The target was the short form salivary protein D7R1 of Anopheles gambiae: NTVKKCEKKMPASLKSQLCEIRKYKLLDTPDMDKHMDCVMKALDFVRPDGTGDYHKLIKPLNAIEKDRKHDFNLEKCGGQTQHLPVGKRANAYYKCLVESTSGDAFKKVFDTVELVKAKKLPALSQYSSVVDKLMKKIDDKICN

The starting antibody Fv, with heavy (HC) and light (LC) chains each numbered sequentially: VH: QITLKESGPTLVKPTQTLTLTCTFSGFSLTDYRYWVSWIRQPPGKALEWLASIYADDKKFYNPSLKSRLTVTKDTSKNQVVLTMTNMDPVDTATYYCARFSIGEPSYWGQGTLVTVSS VL: DIQMTQSPSSLSTSVGDRVTITCRASQDINILLAWYQQKPGKAPKLLIYDATNLASGVASRFSGSGSGTDFTFTISSLQPEDVATYFCQQLLSLLLTFGQGTKLEIK

Modelled complex:
């Protein structure tokens, strides 16, 4: 499972916004709920029921920033979204993390894991500037 | 700045177990960006990767040698230890430890020649 | 397992000449390739990482290019101190693999 596979099957209403969505545009619509449920599961950031998986994110986030705010943000976002209907949880969790003080680090982790899952980086890779270079090549093809 | 140094015996008899220690400075193996690998080079031949160990204690081994290799670390001492069992004359090589990371340069120790003979 | 194939296996040329060595990966490795120089009895010295980035303290006559499966290492003007074996290394797979090396000599 990869983000690319989710993008190939994304709802037609979102296809014209793919470039903006890849740049972390937040949308609160049923179509975005469906898309982000696919994406967040593909990256292993949420469990099958859409609840946030703290243990998948805490170490990668701390590797970028050693601020303990990541722990707080992951627990807050998990707690705020776990009571939503199953199909809405992943998008809400994603939105909460992007909007949090962990948002910049989360985007870096997101990009890194996307590349690892696509086999464009070794397993266990952590964020580095090469992630930005590889993502720019991908996004330029999509956003041109 | 960043340095790595291999230490251990230079002469080992066949069937014995080789233990090598990599002592490093200028980085910590608590930092998840980095891993340390052991790589050997028989005289006049290509480099061959042996094993790697990561900050989260995940370990990876060359599949052809996996049954003979163990890698461990002591993060408080900045050391990584390689153990290789049942040494044979074909294992005569210079053994290196090196630090790797994605998007950053690698750093290598000077290497230590290990001769396996009776 | 990602195999790295270098060409040529050896090269003899003159001071001041342009030297080109190629490395081919058995699968797409993006830009995750390094070039090393090794002199007899010494550890490998990193020259280039991420296919094109010159390591700190390395002379500007050394360069790298390529992505995907085909990579090129260039010395723009060969110097006497450049006599060494050169090899590539991929960093996409956790099973690290190296090229067999190219021995560079001066005529």
């Amino acid at each position: 499972n990869t983000v690319k596979k989710c993008e190939k099957k994304m709802p037609a209403s979102l296809k014209s916004q793919l470039c903006e969505i890849r740049k972390y545009k937040l949308l609160d619509t049923p179509d975005m709920d469906k898309h982000m449920d696919c994406v967040m599961k593909a990256l292993d950031f949420v469990r099958p029921d859409g609840t946030g998986d703290y243990h998948k994110l805490i170490k990668p986030l701390n590797a970028i920033e050693k601020d303990r705010k990541h722990d707080f943000n992951l627990e807050k976002c998990g707690g705020q979204t776990q009571h939503l209907p199953v199909g809405k949880r992943a998008n809400a969790y994603y939105k909460c993390l992007v909007e949090s003080t962990s948002g910049d680090a989360f985007k870096k982790v997101f990009d890194t894991v996307e590349l690892v899952k696509a086999k464009k980086l070794p397993a266990l890779s952590q964020y580095s500037s090469v992630v930005d270079k590889l993502m720019k090549k991908i996004d330029d093809k999509i956003c041109n | 700045q960043i340095t790595l140094k291999e230490s251990g015996p230079t002469l080992v008899k066949p069937t014995q177990t080789l233990t090598l220690t990599c002592t490093f400075s200028g980085f910590s193996l608590t930092d998840y960006r980095y891993w340390v690998s052991w790589i050997r080079q028989p005289p006049g031949k290509a480099l061959e990767w042996l094993a790697s160990i990561y900050a989260d204690d995940k370990k990876f081994y060359n599949p052809s040698l996996k049954s003979r290799l163990t890698v461990t670390k002591d993060t408080s001492k900045n050391q990584v230890v390689l153990t290789m069992t049942n040494m044979d004359p074909v294992d005569t090589a210079t053994y290196y430890c090196a630090r790797f990371s994605i998007g950053e340069p690698s750093y290598w120790g000077q290497g230590t020649l290990v001769t396996v003979s009776s | 397992d990602i195999q790295m194939t270098q060409s040529p296996s050896s090269l003899s040329t003159s001071v001041g000449d342009r030297v080109t060595i190629t490395c081919r990966a058995s699968q797409d490795i993006n830009i995750l390739l390094a070039w090393y120089q090794q002199k007899p009895g010494k550890a490998p010295k990193l020259l280039i990482y991420d296919a094109t980035n010159l390591a700190s303290g390395v002379a500007s006559r050394f360069s790298g290019s390529g992505s995907g499966t085909d990579f090129t290492f260039t010395i723009s003007s060969l110097q006497p101190e450049d006599v060494a074996t050169y090899f590539c290394q991929q960093l996409l797979s956790l099973l690290l693999t190296f090229g067999q090396g190219t021995k560079l000599e001066i005529k």

All structures and binding changes came from a computational model judging predicted interfaces, and none was measured.

The first variant was HC Arg33→Ile/Gly103→Phe; relative to the start, predicted binding deteriorated sharply. HC Arg33 had grazed target Gln126, and HC Gly103 target Ser128 and Val130. Afterwards the antibody could not be placed reliably. A phenyl ring may have been too bulky for the glycine's position in CDR-H3, although the loss of arginine could also have mattered.

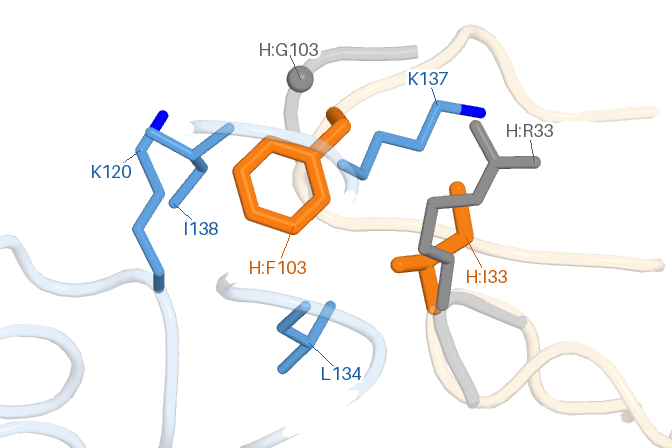
HC Arg33→Ile/Gly103→Phe, with the old binder laid onto the new pose, old side chains grey, new ones orange, and target Lys120, Leu134, Lys137 and Ile138 blue. Only one of the repeated predictions is pictured each time, with dashes for its possible hydrogen bonds; the text goes by what most predictions agree on, which may be fewer bonds.

When LC Leu92→Phe was applied, binding was predicted to strengthen, and the mutation was kept. In CDR-L3, leucine had rested against target Lys120 and Leu121. Phenylalanine retained both and added target Pro122, which LC Leu32 now also met. The broad ring plausibly covered this loop's nonpolar surface more fully.

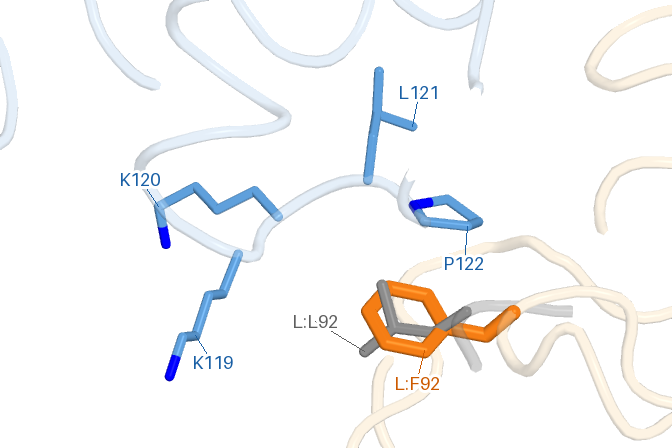
LC Leu92→Phe beside target Lys120, Leu121 and Pro122.

Variant LC Ser93→Tyr showed a slight loss in computed affinity and was dropped. Neither side chain held a steady contact. LC Leu94 gained target Leu124, but HC Tyr32 lost target Lys59 and LC Asn30 lost target Leu134, suggesting an indirect cost.

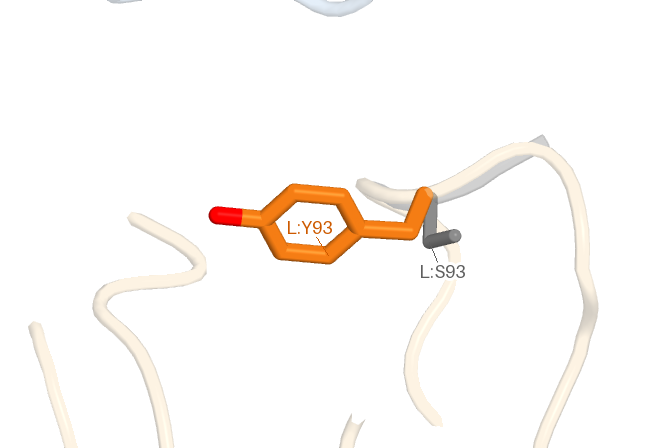
LC Ser93→Tyr, with no target residue near enough to draw.

Under LC Leu32→Asn, the modelled interaction was strongly disfavoured. This CDR-L1 leucine had lain against target Pro122 and Val130, and its replacement left no dependable binding geometry. A polar amide presumably suited those hydrocarbon neighbours poorly.

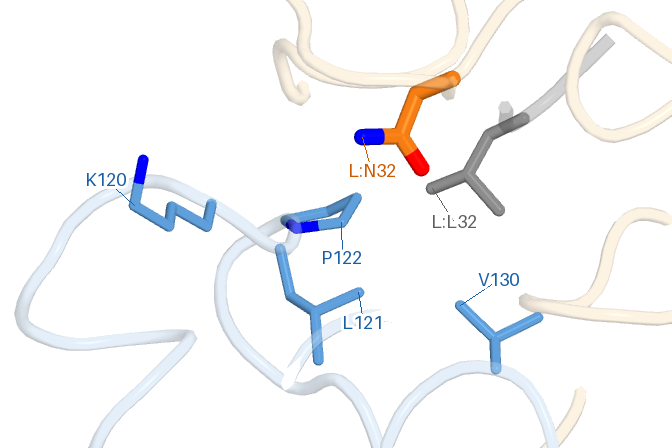
LC Leu32→Asn near target Pro122 and Val130.

HC Tyr32→Leu/Ile102→Leu was predicted to improve binding, and both mutations entered the best design so far. In CDR-H1, Leu32 kept the tyrosine's contacts with target Lys59 and Gln126 and added Pro60, a natural partner for an aliphatic side chain. In CDR-H3, Leu102 met target Ser125, giving up Pro122, Val130 and a backbone hydrogen bond to Ser128. This variant alone could not apportion the gain.

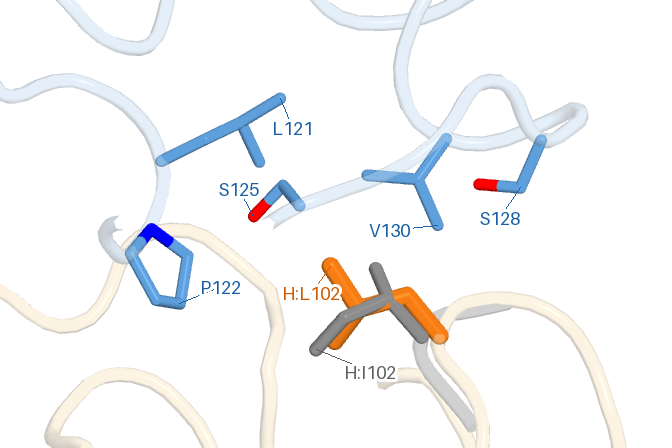
HC Ile102→Leu among target Pro122, Ser125, Ser128 and Val130.

Next came LC Phe92→Leu; relative to the best design so far, predicted binding was essentially unchanged. Phenylalanine by now lay against only target Lys120, while leucine also reached Leu121. HC Leu102 traded target Ser125 for Leu121, Val130 and a backbone hydrogen bond to Ser128, but HC Leu32 lost target Lys59 and LC Leu32 lost target Pro122. The shifts apparently cancelled, and phenylalanine was retained.

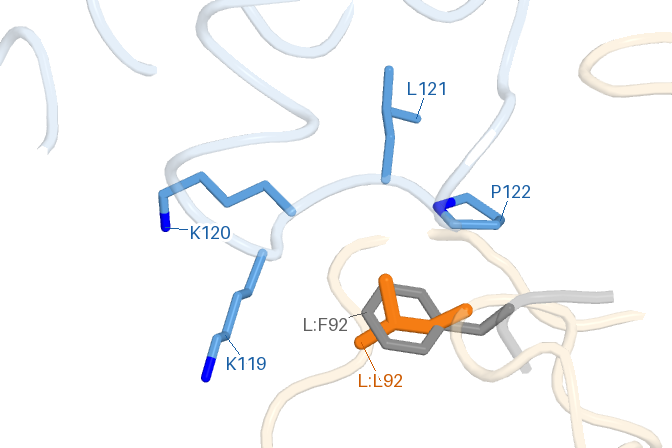
LC Phe92→Leu alongside target Lys119 through Pro122.

When HC Leu32→Gly/Leu102→Val was applied, binding was expected to weaken greatly. The leucines had touched target Lys59, Pro60, Gln126 and Ser125, and without them no convincing complex emerged. Shortening both side chains probably removed too much packing surface.

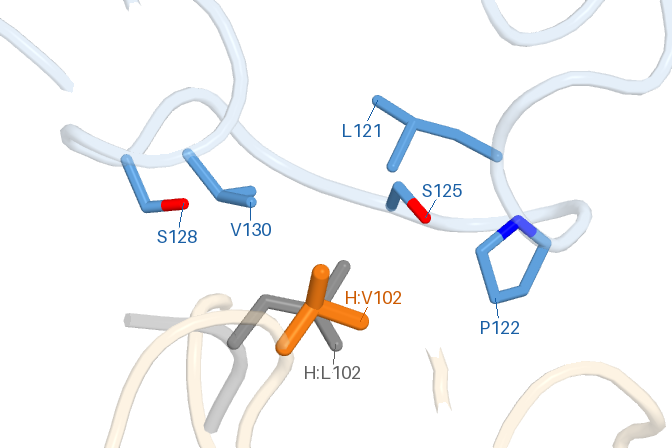
HC Leu102→Val near target Pro122, Ser125 and Val130.

Variant HC Leu32→His registered a loss in predicted affinity. Histidine kept target Gln126 but surrendered Lys59 and Pro60, while LC Ile31 and Leu32 both lost target Val130. The polar imidazole seemed a poorer match than leucine for proline and the hydrocarbon stem of lysine.

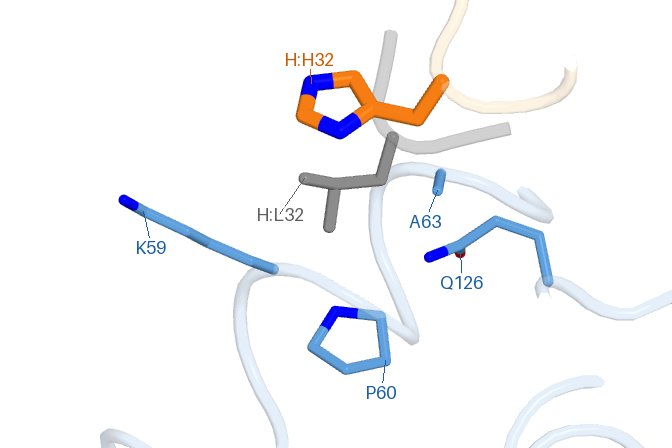
HC Leu32→His facing target Lys59, Pro60 and Gln126.

Under HC Leu102→Ile/LC Phe92→Leu, the computed interaction was about the same, and neither mutation was kept. Isoleucine exchanged target Ser125 for Pro122 and the backbone hydrogen bond to Ser128, while LC Leu92 added target Leu121. Because this variant differed from the start only by HC Leu32, that leucine appeared sufficient for the gain to this point.

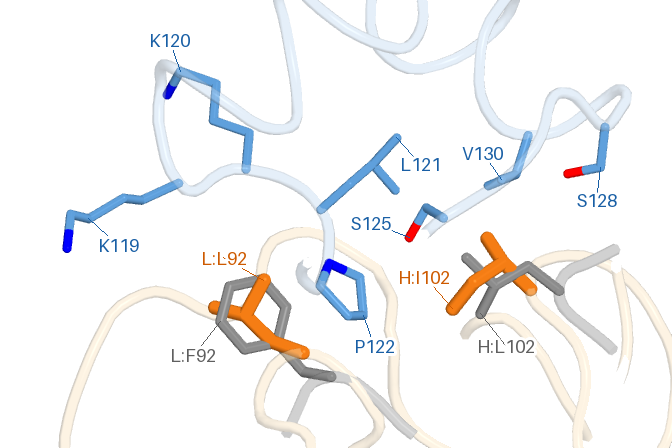
HC Leu102→Ile/LC Phe92→Leu with target Leu121, Pro122, Ser125 and Ser128.

HC Asp31→Met was predicted to impair binding severely. Aspartate had only brushed target Ala63, and methionine found no steady partner. Neighbouring HC Leu32 moved its packing from target Lys59 and Gln126 to Ala63 and Lys66, while gaining a backbone hydrogen bond to Gln126. The cost may have come from repositioning CDR-H1 or removing a negative charge near lysines.

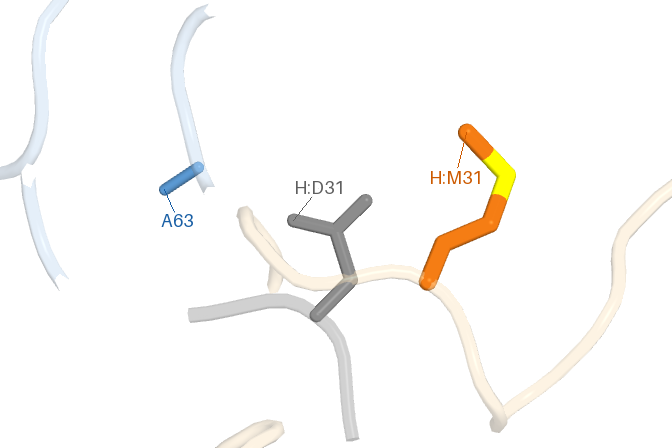
HC Asp31→Met beside target Ala63.

The next variant was HC Leu32→Tyr/LC Phe92→Val; relative to the best design so far, modelled binding deteriorated greatly. The leucine had met target Lys59, Pro60 and Gln126, and the phenylalanine target Lys120, but the variant had no reliable placement. Packing may have suffered on both chains at once.

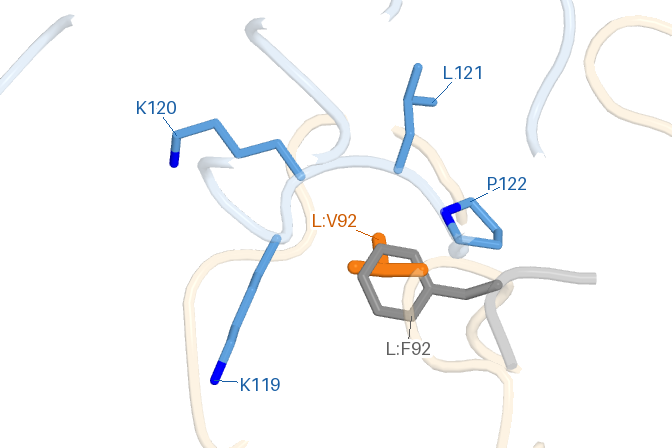
LC Phe92→Val near target Lys119 through Pro122.

When HC Tyr54→Val/LC Leu91→Tyr was applied, predicted binding stayed about level, and the pair was set aside. Valine only skimmed target Leu124, where the CDR-H2 tyrosine had packed, and either residue at LC 91 merely grazed target Pro122. A new hydrogen bond from LC Asn53 to target Lys133 may have offset the lost packing.

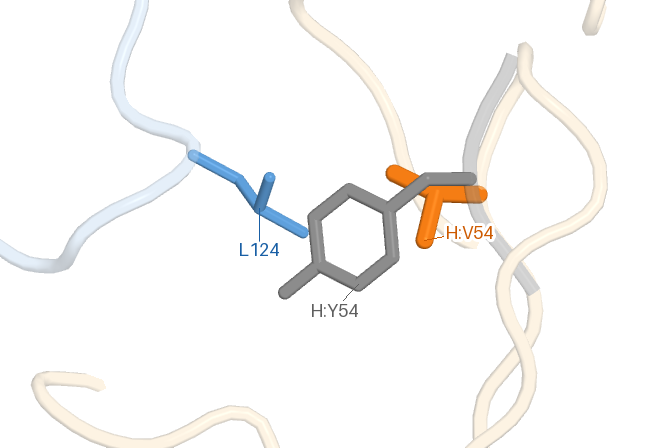
HC Tyr54→Val next to target Leu124.

Variant LC Asn30→Gln/Leu94→Tyr showed a gain in computed affinity, and both mutations were carried forward. Glutamine kept target Leu134 and replaced asparagine's hydrogen bond to the target Lys120 backbone with packing against that residue, plausibly through its extra methylene. LC Leu94 had brushed target Pro122 and Ala123, whereas tyrosine held no lasting contact. LC Asn53 also gained a hydrogen bond to target Lys133, and the source of the benefit remained uncertain.

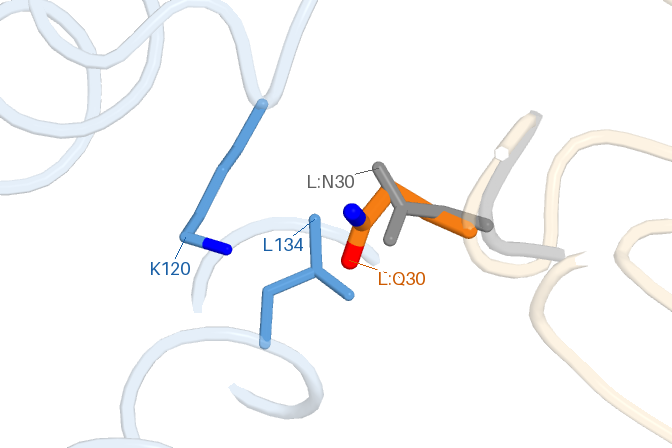
LC Asn30→Gln with target Lys120 and Leu134.

Under HC Lys58→Val/LC Leu32→Tyr, the predicted interaction was heavily disfavoured. The lysine had leaned on target Leu124 and the leucine on target Pro122 and Val130; afterwards no credible complex was found. Valine may have been too short, tyrosine too large, or both.

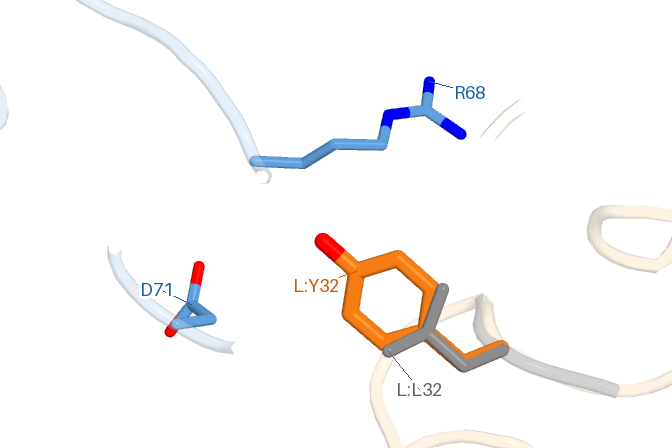
LC Leu32→Tyr, with the old binder laid onto the new pose, near target Arg68 and Asp71.

LC Phe92→Val alone was predicted to impair binding greatly. The ring had covered target Lys120 and Leu121, and valine left the antibody without a settled orientation. A short, β-branched side chain probably could not reach this loop as phenylalanine and leucine had.

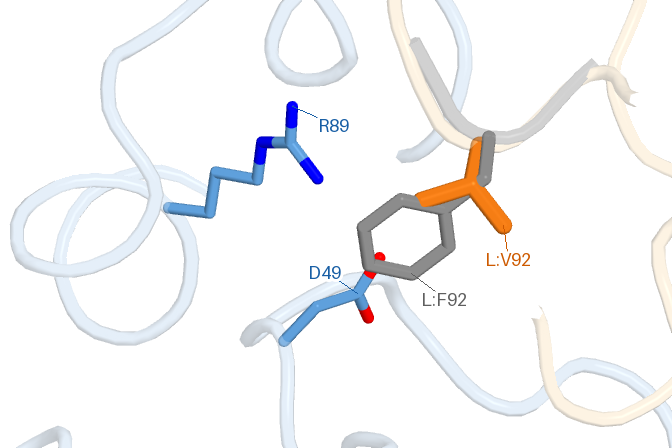
LC Phe92→Val, with the old binder laid onto the new pose, near target Asp49 and Arg89.

Then came LC Gln30→Asn/Phe92→Leu; relative to the best design so far, computed binding deteriorated sharply. Asparagine kept target Leu134 and hydrogen-bonded to Lys137 but lost Lys120, while leucine preserved the ring's partners. LC Leu32 lost target Pro122 and Val130, which HC Leu102 took up. Since leucine at LC 92 had been tolerated earlier, either the glutamine mattered or the ring had become more important in its new surroundings.

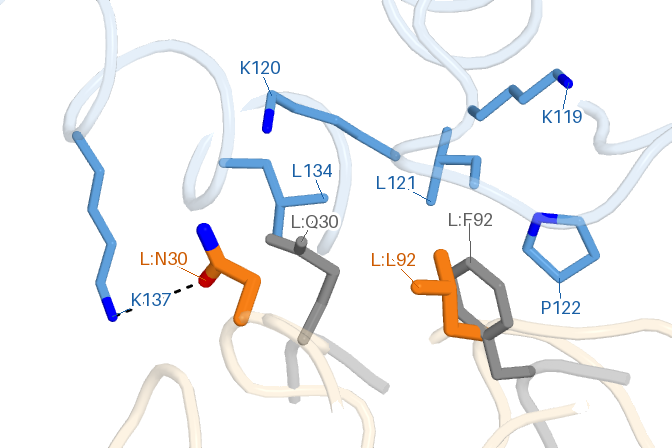
LC Gln30→Asn/Phe92→Leu among target Lys120, Leu121, Leu134 and Lys137.

When HC Leu102→Tyr/LC Phe92→Tyr was applied, binding was expected to weaken severely. HC Tyr102 kept target Ser125 and added Pro122. LC Tyr92 hydrogen-bonded to the target Lys119 backbone and moved its packing from Lys120 and Leu121 to Pro122, which LC Leu32 lost. Two phenolic rings may have crowded the same proline.

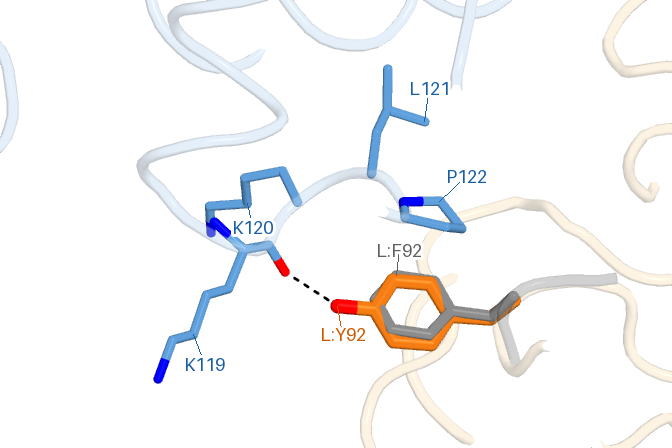
LC Phe92→Tyr beside target Lys119 through Pro122.

Variant HC Asp56→Glu gave a slight gain in predicted affinity and was kept. The CDR-H2 aspartate had scarcely met target Leu124, whereas glutamate lay against target Lys59 and formed a salt bridge with it. The added methylene presumably brought the carboxylate within reach, although LC Leu32 lost target Pro122.

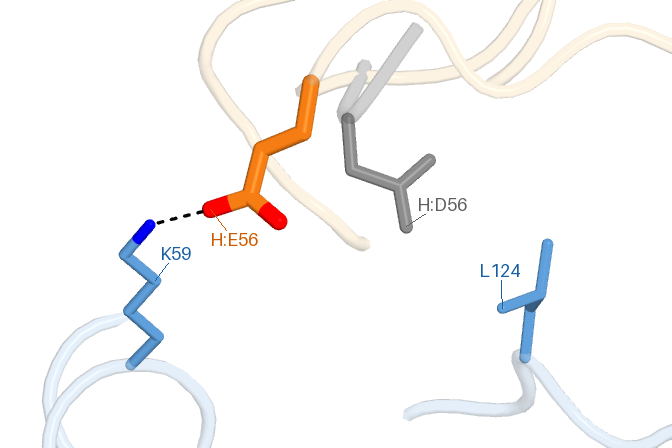
HC Asp56→Glu with target Lys59 and Leu124.

Under HC Gly103→Gln, the modelled interaction was strongly disfavoured. Glycine had lightly touched target Ser128, Ser129 and Val130. Glutamine packed against target Tyr127 and Ser128 and hydrogen-bonded to the backbone of Gln126 and Tyr127. However, HC Arg33 left target Gln126 and approached the like-charged Lys66, while LC Gln30 lost target Lys120 and LC Ile31 lost target Lys133. Making room for a side chain seemingly cost more than the new bonds repaid, even with an added salt bridge from HC Asp31 to target Lys66.

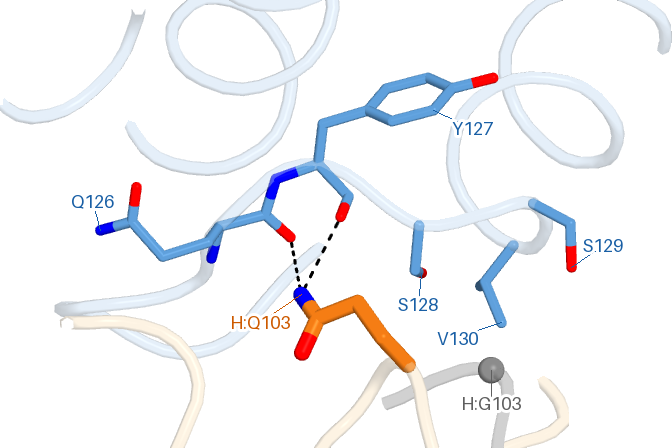
HC Gly103→Gln alongside target Gln126 through Val130.

The best design overall, predicted to bind far better than the start, carried HC Tyr32→Leu/Asp56→Glu/Ile102→Leu and LC Asn30→Gln/Leu92→Phe/Leu94→Tyr: VH: QITLKESGPTLVKPTQTLTLTCTFSGFSLTDLRYWVSWIRQPPGKALEWLASIYAEDKKFYNPSLKSRLTVTKDTSKNQVVLTMTNMDPVDTATYYCARFSLGEPSYWGQGTLVTVSS VL: DIQMTQSPSSLSTSVGDRVTITCRASQDIQILLAWYQQKPGKAPKLLIYDATNLASGVASRFSGSGSGTDFTFTISSLQPEDVATYFCQQLFSYLLTFGQGTKLEIK

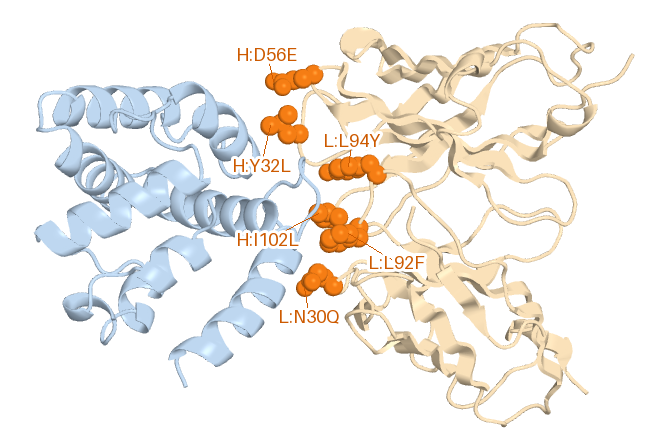
The final complex, with the target pale blue, the binder pale orange and side chains that differ from the start as orange spheres.

The predictions favoured a binder that covered the target's Lys120 to Gln126 loop and adjoining helices with well-fitted, largely nonpolar side chains. Leucine suited HC 32, against target Lys59 and Gln126, and LC 32, against target Val130. Phenylalanine was the most dependable choice at LC 92 beside target Lys120, and either leucine or isoleucine served at HC 102. HC Tyr54, Lys58 and Phe60 and LC Tyr94 finally surrounded target Leu124. Polar groups were favoured where they reached target lysines: HC Glu56 at Lys59, LC Gln30 at Lys120 and LC Asn53 at Lys133. The predictions argued against histidine at HC 32, asparagine at LC 32, valine at LC 92, methionine in place of HC Asp31, and bulky replacements for HC Gly103.